# Redesigning an antibody Fv against the toxin RelE, swap by swap

The target is an addiction module toxin, RelE, from Bdellovibrionales. The binder is an antibody Fv, with a heavy chain (VH) and a light chain (VL). Nothing here is measured in a lab: every structure, and every verdict on a swap, is computed.

Target sequence: MNHVVWNQKVLKELRSFPEEVKDQLGFLIYRLQLGENVGMPQSRSMSSLGMGCHELRVKDKSGIFRVFYYLKIKDKVLIFHAFQKKTEKTSAKDLEQGKKNLKEMLNEKV

Starting design: VH: EVQLVESGGGLVQPGGSLRLSCAASGFTFDKRSAHWVRQAPGKGLEWVGWIKTEDPDTDYADSVKGRFTISADTSKNTAYLQMNSLRAEDTAVYYCARVEKNRLYWGQGTLVTVSS VL: DIQMTQSPSSLSASVGDRVTITCRASQDIEFNLAWYQQKPGKAPKLLIYSILSSFSGVPSRFSGSGSGTDFTLTISSLQPEDFATYYCQQLYKSSGTFGQGTKVEIK

Here is the predicted structure of the unmutated complex.
């Protein structure tokens, strides 16, 4: 199984999401932990965040939710940012926060 | 509709070999992971190993590394567990598990008994 | 390897009781834990992944909590169909170890 490494801010944010959203995200992360690839529509590559970066995609009546994750380390999945989209376009703040979080996690030798 | 069936269990002497099969039906024909979990009689669950069929990568529990090999034949939608150099402590019911859509499916299990 | 210790190893309770089962890891595993239910002669069933979710078809009376080294599965109002053995599994390392199990018996 893959080791899922959690950024602490991500866990706090995920806990605040609606129950149905958490259930969907939890199962997607569980599939990643079991070594499955997750593709469209539930996941897509995020070249704007760098090579090996992806986003999980969940939508329900309460809104649109995203989780950024990284796959370039053997047997690891780094979960480095989570947020609810407030506009159709992902904000520069979320992209920048994601990049910062990932850099910190990689420097900690996860 | 969706079904996993383990087969190939039986009685074998210590040092012997056995090959288990996990045949899937009703699953989407694609490249998905498969896991092997075993349970010794009256004991708890033990994860044995996994395979990712599209980009074949495997990992194993320390207790079976070097003795067990997981493989898959995607054309038959079947995963295999090759068990070599069997020991008495390998006696267990062996389950396979795979994900389809949003559920984790398990087979019924197949018993392997290692004794002289 | 990370050792997972469940407590109690068995318990008896009445229908309607609140039941708690604990799982302790030999090292910090953050939130990397799953809970399973197994009935006699059946394969295990995944109940809860981490603290995030109970899966489709899992009754709301089941909940998980904890982090680090100490985790709890709670059944808020025990039902006759909850007679089973419950396992935790650490997902922190690639070779995820299980706890030894907790057998829940209905009086």
């Amino acid at each position: 199984m893959n080791h899922v490494v959690w950024n602490q801010k991500v866990l706090k944010e995920l806990r605040s999401f609606p129950e149905e959203v958490k259930d969907q995200l939890g199962f997607l992360i569980y599939r990643l932990q079991l070594g499955e690839n997750v593709g469209m529509p539930q996941s897509r590559s995020m070249s704007s965040l760098g090579m090996g970066c992806h986003e999980l995609r969940v939508k329900d009546k309460s809104g649109i939710f995203r989780v950024f994750y990284y796959l370039k380390i053997k047997d690891k999945v780094l979960i480095f940012h989570a947020f609810q989209k407030k506009t159709e376009k992902t904000s520069a703040k979320d992209l920048e926060q994601g990049k910062k979080n990932l850099k910190e996690m990689l420097n900690e030798k996860v | 509709e969706v079904q996993l069936v383990e087969s190939g269990g039986g009685l074998v002497q210590p040092g012997g070999s056995l090959r288990l099969s996990c045949a899937a039906s009703g699953f989407t024909f694609d490249k998905r992971s498969a896991h092997w979990v075993r349970q010794a009689p009256g004991k708890g669950l033990e994860w044995v190993g996994w395979i990712k069929t599209e980009d074949p990568d495997t990992d194993y529990a320390d207790s079976v590394k070097g003795r067990f090999t997981i493989s898959a034949d995607t054309s038959k939608n079947t995963a295999y567990l090759q068990m070599n150099s069997l020991r008495a402590e390998d006696t267990a019911v062996y389950y396979c598990a795979r994900v389809e859509k949003n559920r984790l499916y398990w087979g019924q299990g197949t018993l392997v008994t290692v004794s002289s | 390897d990370i050792q997972m210790t469940q407590s109690p190893s068995s318990l008896s309770a009445s229908v309607g009781d609140r039941v708690t089962i604990t799982c302790r890891a030999s090292q910090d595993i953050e939130f990397n834990l799953a809970w399973y239910q197994q009935k006699p002669g059946k394969a295990p069933k995944l109940l809860i992944y981490s603290i995030l979710s109970s899966f489709s078809g899992v009754p709301s009376r089941f909940s998980g909590s904890g982090s680090g080294t100490d985790f709890t599965l709670t059944i808020s109002s025990l039902q006759p169909e909850d007679f089973a053995t419950y396992y935790c599994q650490q997902l922190y390392k690639s070779s995820g170890t299980f706890g030894q199990g907790t057998k829940v018996e209905i009086k």

Numbering runs sequentially along each chain, so it won't match the usual antibody schemes.

In the starting model, the Fv sits on a target helix that includes Phe27, Tyr30, Arg31 and Gln33, and on the strand residues His3, Val4 and Trp6. VH reaches Met1, Leu34, Glu36 and Asn37, with its CDR-H3 over Phe27 and Tyr30. VL covers the strand and much of the helix, where its Tyr49 and Leu91 both meet Gln33.

Each mutant below is built on the best design so far and compared with it.

## 1. VL S54R and VL L91Y

Ser54, in CDR-L2, only grazes target Asp23. Leu91, in CDR-L3, packs against Met1 and Gln33 and makes a backbone hydrogen bond to Gln33. The mutant replaces them with arginine and tyrosine.

It ranks far lower, and the starting design stays in place. The model doesn't settle on a reliable way for this mutant to bind, so there are no new contacts to interpret and no way to tell which swap matters more.

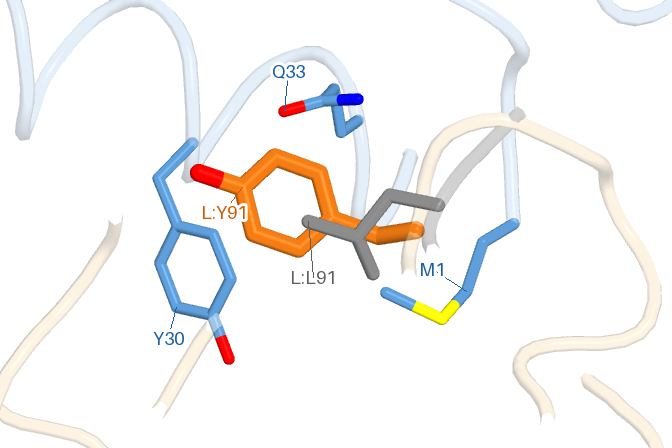
Close-up of VL L91Y with target residues Met1, Tyr30 and Gln33; the old side chain is gray, the new one orange and the target blue. Dashes in these pictures mark polar contacts in a single prediction; the text counts only contacts that most of the models share.

## 2. VL Y49F and VL L52K

Tyr49, a framework residue, packs on Gly26, Ile29, Tyr30 and Gln33 and hydrogen-bonds to Gln33. Leu52, in CDR-L2, packs on Trp6 and Leu14. The swaps remove a hydroxyl from the first and put a positive charge on the second.

The modelled interaction gets weaker, so this mutant is set aside. Phe49 still packs on Gly26, Phe27 and Tyr30 but loses the bond to Gln33, while Lys52 finds no lasting partner. Away from the swaps, VH Arg32 loses its salt bridge to Glu36. A charged lysine is probably a poor stand-in for leucine beside Trp6 and Leu14, though the pair can't be separated here.

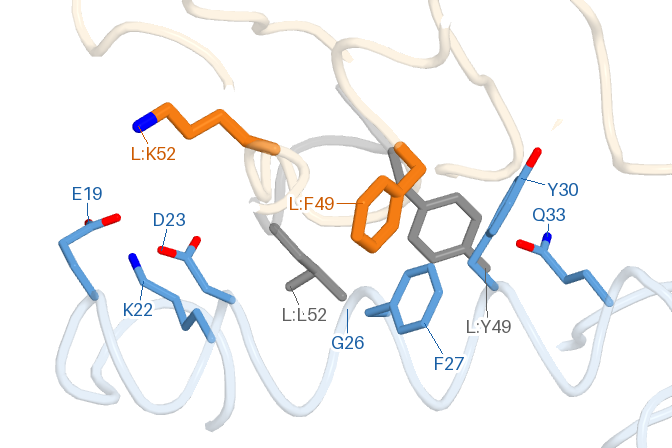
Close-up of VL Y49F and L52K with target residues Glu19, Lys22, Asp23, Gly26, Phe27, Tyr30 and Gln33.

## 3. VH K31T and VL S94K

Lys31, in CDR-H1, has no lasting contact with the target. Ser94, in CDR-L3, pairs backbone to backbone with Met1. They become threonine and lysine.

This mutant ranks higher and becomes the best design so far. Thr31 is as idle as Lys31 was, but Lys94 packs on Asp75 and forms a salt bridge with it. Opposite charges meeting is the likely benefit, although VH contacts also shift: Ser33 now bonds to Glu36, and Trp50 to the backbone of Leu34.

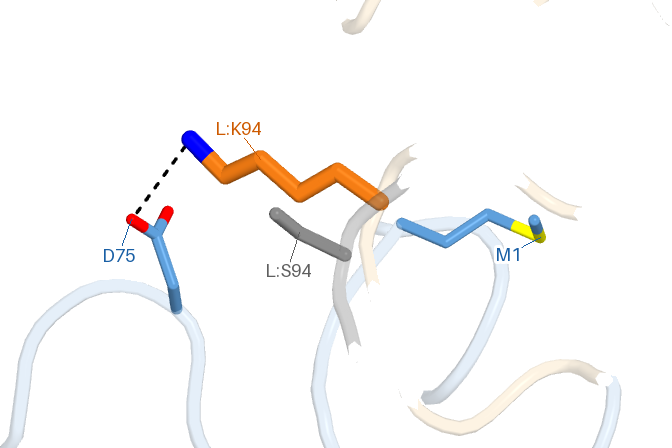
Close-up of VL S94K with target residues Met1 and Asp75.

## 4. VH N102L, VL N32L and VL Y92F

Asn102, in CDR-H3, packs on Phe27 and hydrogen-bonds to Gln42. Asn32, in CDR-L1, hydrogen-bonds to Gln33 and to the backbone of Val4. Tyr92, in CDR-L3, packs on His3. All three swaps trade polar groups for greasier side chains.

The mutant ranks far lower and isn't kept. Its binding pose is too uncertain to read contacts from. Leucine can't replace the side-chain hydrogen bonds of either asparagine, which may contribute, but the blame can't be divided among the swaps.

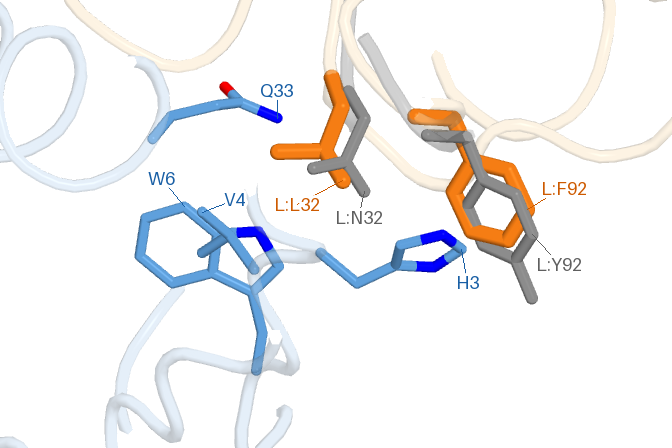
Close-up of VL N32L and Y92F with target residues His3, Val4, Trp6 and Gln33.

## 5. VH N102Y and VL F55G

Asn102 is again the residue on Phe27 and Gln42. Phe55, in CDR-L2, packs on Phe27. Here the first becomes tyrosine and the second glycine, so one aromatic arrives as another leaves.

The modelled interaction gets stronger, and this is now the best design so far. Tyr102 gives up the bond to Gln42 but packs across Gln24, Phe27 and Leu28; Gly55 touches nothing steadily. The larger aromatic surface at 102 probably helps, though the swaps aren't tested apart.

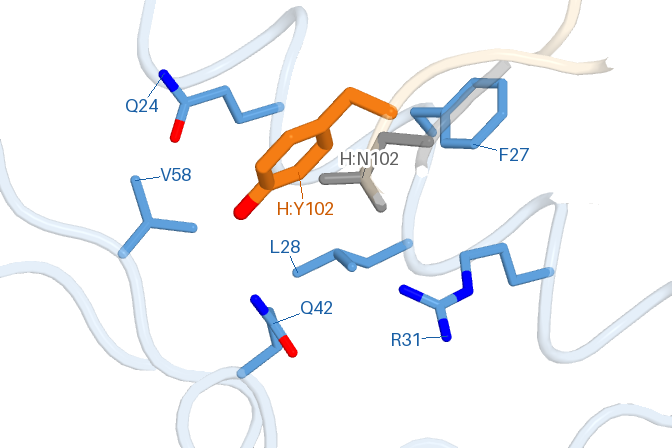
Close-up of VH N102Y with target residues Gln24, Phe27, Leu28, Arg31, Gln42 and Val58.

## 6. VH R103T, VL Y49F and VL L52F

Arg103, in CDR-H3, just brushes Phe27. Tyr49 now hydrogen-bonds to Asp23 and packs on Gly26, Phe27 and Tyr30. Leu52 packs on Leu14, Lys22, Leu25 and Gly26. Threonine replaces the arginine, and phenylalanine replaces the other two.

The mutant ranks higher and is carried forward. Phe49 keeps all of the packing without the hydrogen bond, Thr103 still brushes Phe27, and Phe52 has no lasting contact. Nearby, VL Ser50 and Ser53 gain hydrogen bonds to the backbones of Gly26 and Lys22, and VL Glu30 gains one to His3. Those gains may outweigh the losses, but the contacts don't show which swap brings them.

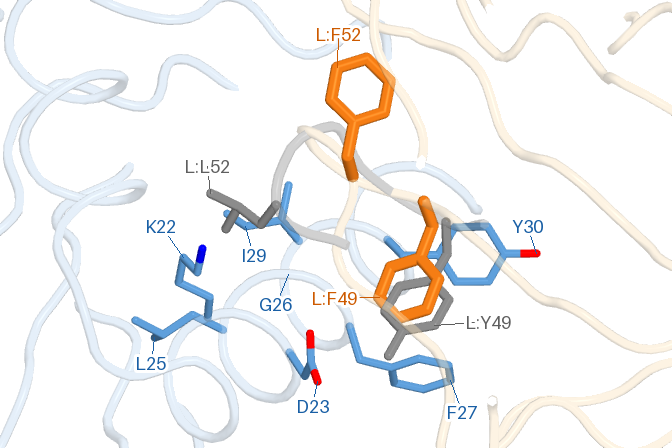
Close-up of VL L52F and Y49F with target residues Lys22, Asp23, Leu25, Gly26, Phe27, Ile29 and Tyr30.

## 7. VH K101D and VL I51G

Lys101, in CDR-H3, makes a backbone hydrogen bond to Arg31. Ile51, in CDR-L2, packs on Trp6. The mutant carries aspartate and glycine instead.

It ranks lower, so the best design so far is unchanged. Asp101 keeps the backbone bond and adds one to Gln42, yet Gly51 leaves Trp6 and only skims Arg15. Losing a hydrophobic side chain beside a tryptophan is a plausible cause.

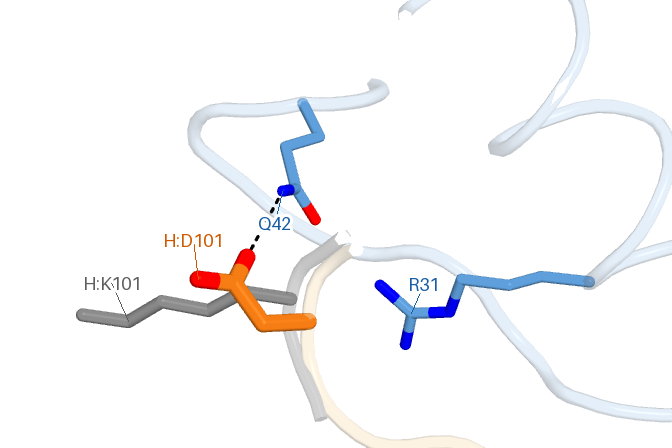
Close-up of VH K101D with target residues Arg31 and Gln42.

## 8. VH V99A, VL F49Y and VL G96L

Val99, in CDR-H3, packs on Phe27 and Arg31. Phe49 packs on Gly26, Phe27 and Tyr30. Gly96, in CDR-L3, lies lightly against Met1. The swaps shorten the first, return a hydroxyl to the second and add bulk to the third.

The predicted ranking is essentially level, and the best design so far stays. Ala99 holds the same contacts, Tyr49 adds a hydrogen bond to the backbone of Asp23, and Leu96 packs on Met1. Meanwhile Glu30 loses His3 and Leu91 loses Met1, so gains and losses may roughly cancel.

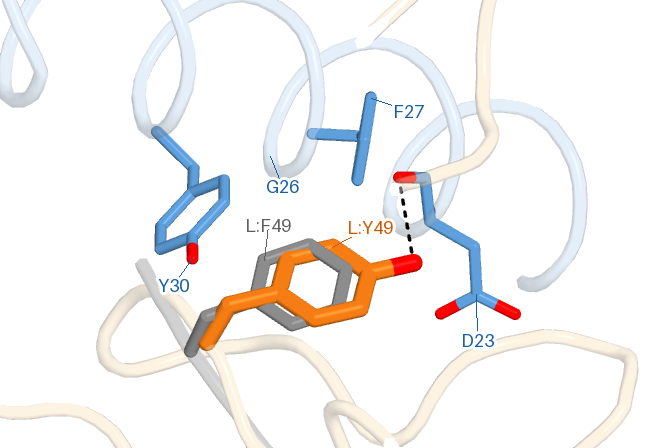
Close-up of VL F49Y with target residues Asp23, Gly26, Phe27 and Tyr30.

## 9. VH Y102V and VH L104M

Tyr102 packs on Gln24, Phe27 and Leu28. Leu104, also in CDR-H3, lightly touches Phe27 and Tyr30. Both swaps stay hydrophobic, as valine and methionine.

The modelled interaction gets much weaker, and the mutant is dropped. Met104 packs on Tyr30, but Val102 is left with a faint touch on Phe27. Valine is probably too small to cover what tyrosine covered.

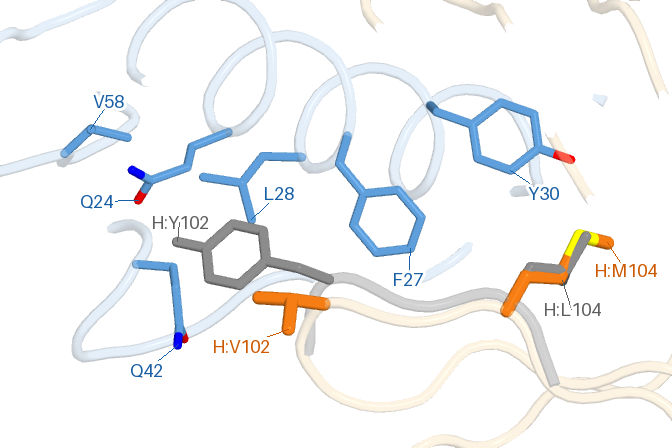
Close-up of VH Y102V and L104M with target residues Gln24, Phe27, Leu28, Tyr30, Gln42 and Val58.

## 10. VH Y102M, VL S53K and VL S54K

Tyr102 makes the same contacts as before. Ser53 hydrogen-bonds to the backbone of Lys22 and packs on Asp23, while Ser54 makes a backbone hydrogen bond to Asp23. Methionine goes in at 102 and lysine at both serines.

This mutant ranks far lower and goes no further. Met102 keeps Gln24 and Phe27 but not Leu28. Lys53 forms salt bridges with Glu19 and Asp23 but sits close to Lys22, and Lys54 has no steady partner. Ser50 also loses Gly26. Repulsion from Lys22 may offset the new salt bridges.

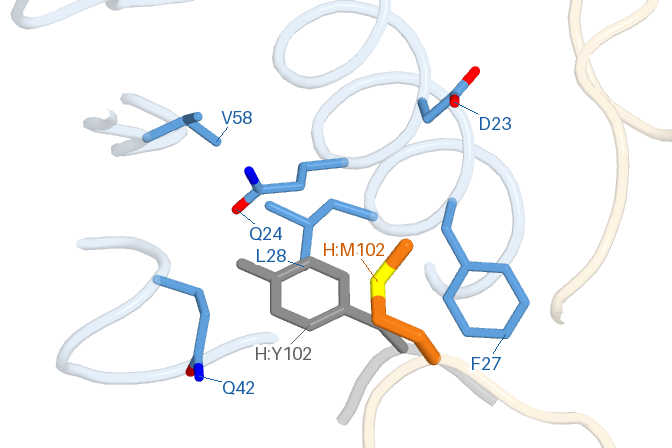
Close-up of VH Y102M with target residues Asp23, Gln24, Phe27, Leu28, Gln42 and Val58.

## 11. VH K52Y, VL N32T and VL F49W

Lys52, in CDR-H2, packs on Gly35 and hydrogen-bonds to its backbone and to Asn37. Asn32 bonds to Gln33 and the backbone of Val4, and Phe49 packs on Gly26, Phe27 and Tyr30. Tyrosine, threonine and tryptophan take their places.

The mutant ranks far lower, leaving the best design so far as it was. Trp49 keeps its packing and adds Asp23, but Tyr52 only packs on Asn37, and Thr32 merely grazes Val4 and Gln33. Ser50 and Ser53 lose their hydrogen bonds too. The lost polar contacts are the likeliest reason.

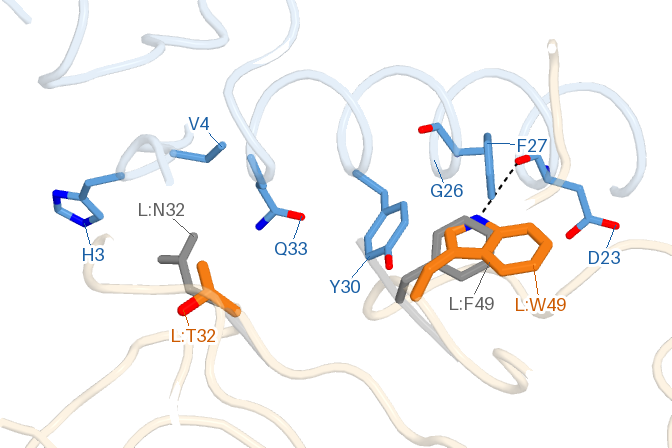
Close-up of VL F49W and N32T with target residues His3, Val4, Asp23, Gly26, Phe27, Tyr30 and Gln33.

## 12. VH L104H and VL F49Y

Leu104 still rests lightly on Phe27 and Tyr30, and Phe49 packs on Gly26, Phe27 and Tyr30. One becomes histidine, the other tyrosine.

The modelled interaction gets far weaker, and the swaps aren't adopted. Yet His104 packs on both aromatics and hydrogen-bonds to Tyr30, and Tyr49 adds the backbone of Asp23. Ser50 does lose Gly26, but the contacts don't explain so large a drop. Tyr49 is also present in the mutant that ranks level, so His104 is the likelier problem, without proof.

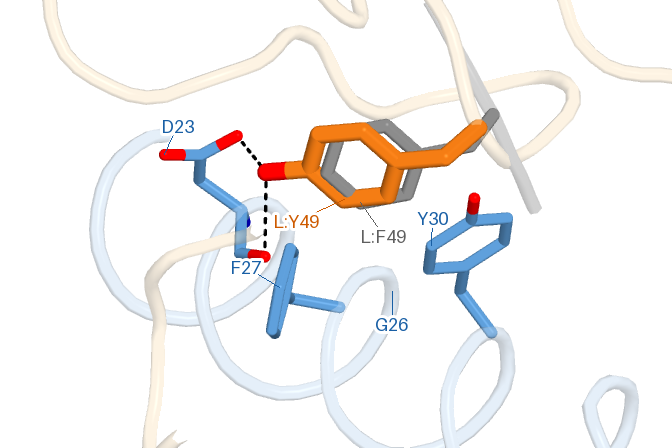
Close-up of VL F49Y with target residues Asp23, Gly26, Phe27 and Tyr30.

## 13. VH K101R, VL N32R and VL S50R

Lys101 makes its backbone bond to Arg31, Asn32 bonds to Gln33 and the backbone of Val4, and Ser50 packs on Gly26 and bonds to its backbone. All three become arginine.

The mutant ranks far lower and is rejected. Arg32 keeps its bonds and packs on Val4, and Arg50 gains a salt bridge with Asp23. But Arg50 gives up Gly26, Arg101 loses its backbone bond, and the bonds from Ser53, Ser54 and VH Lys52 to Lys22, Asp23 and Asn37 disappear. Arginine's bulk may disturb this close-fitting region.

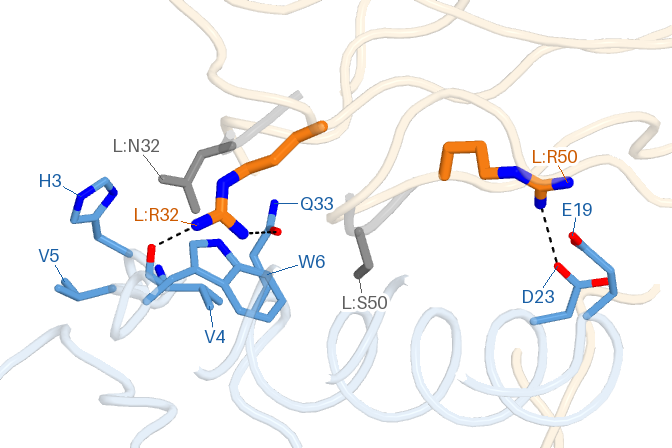
Close-up of VL N32R and S50R with target residues His3, Val4, Val5, Trp6, Glu19, Asp23 and Gln33.

## 14. VH K52T and VL S53L

Lys52 holds Gly35 and Asn37, and Ser53 holds the backbone of Lys22 and packs on Asp23. The replacements are threonine and leucine.

Again the mutant ranks far lower, and the best design so far remains. Thr52 scarcely reaches Gly35, and Leu53 packs on Gly26 instead. The backbone bond from Lys101 to Arg31 also goes. Threonine is shorter than lysine, and leucine's side chain can't hydrogen-bond, which fits the losses.

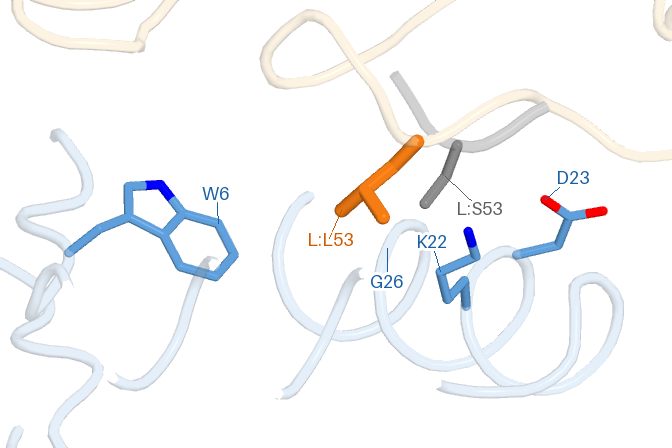
Close-up of VL S53L with target residues Trp6, Lys22, Asp23 and Gly26.

## 15. VL S53D and VL L91A

Ser53 has the contacts just described, and Leu91 packs on Met1, Tyr30 and Gln33. They change to aspartate and alanine.

The modelled interaction gets far weaker, and the mutant isn't kept. Asp53 sits near Glu19, a like charge, while Ala91 loses Tyr30 but keeps Met1 and Gln33. Phe49 shifts away from Gly26 and Phe27. Repulsion from Glu19 may contribute, but alanine's smaller size could too.

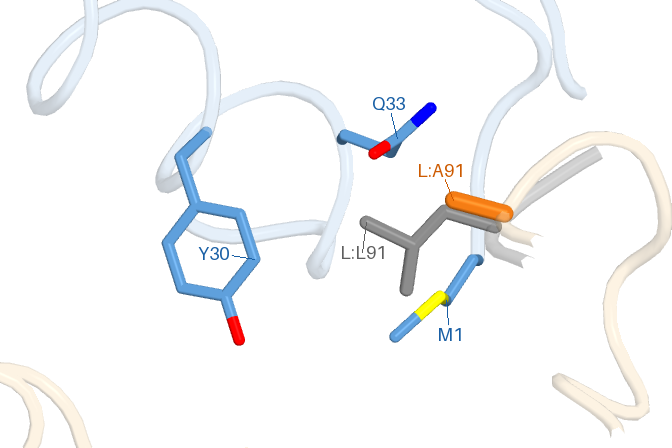
Close-up of VL L91A with target residues Met1, Tyr30 and Gln33.

## The overall best design

The best design is the mutant from section 6. It carries VH K31T, N102Y and R103T, with VL Y49F, L52F, F55G and S94K, and is predicted to rank far above the start.

Final design: VH: EVQLVESGGGLVQPGGSLRLSCAASGFTFDTRSAHWVRQAPGKGLEWVGWIKTEDPDTDYADSVKGRFTISADTSKNTAYLQMNSLRAEDTAVYYCARVEKYTLYWGQGTLVTVSS VL: DIQMTQSPSSLSASVGDRVTITCRASQDIEFNLAWYQQKPGKAPKLLIFSIFSSGSGVPSRFSGSGSGTDFTLTISSLQPEDFATYYCQQLYKKSGTFGQGTKVEIK

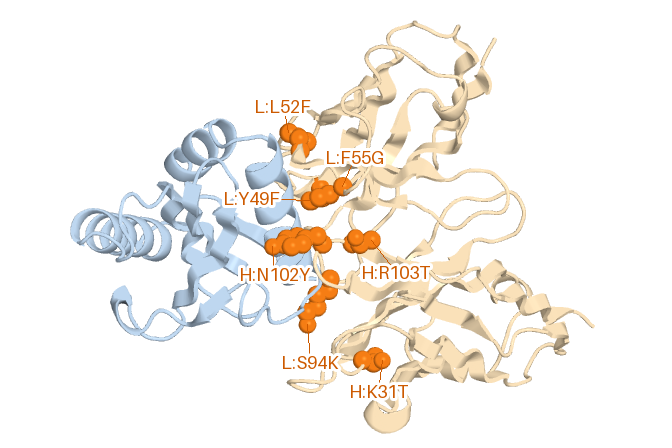
The whole final complex, with the target pale blue, the binder pale orange and the side chains that differ from the start shown as orange spheres.

## What this target wants from a binder

The predictions favor a large aromatic at VH 102, over Gln24, Phe27 and Leu28: tyrosine arrives with a gain, while the mutants with valine or methionine there rank far lower. VL 49 also suits an aromatic against Gly26, Phe27 and Tyr30, and phenylalanine or tyrosine can serve. A lysine at VL 94 offers a salt bridge to Asp75.

Around Lys22, Asp23 and Gly26, the model favors the small, polar serines at VL 50, 53 and 54. Lysine, leucine and aspartate at 53 all appear in mutants that rank far lower, and Glu19 and Lys22 lie close enough to penalize either charge. Lysine at VH 52 and asparagine at VL 32 look worth keeping for their hydrogen bonds, as do the hydrophobic side chains at VL 51, by Trp6, and VL 91, by Met1 and Tyr30.

Avoid shrinking the residue at VH 102, adding bulk or charge along the serine stretch, or giving up VH Lys52. Because every mutant combines swaps, these are leanings rather than isolated effects, and a new contact alone doesn't promise a better predicted rank.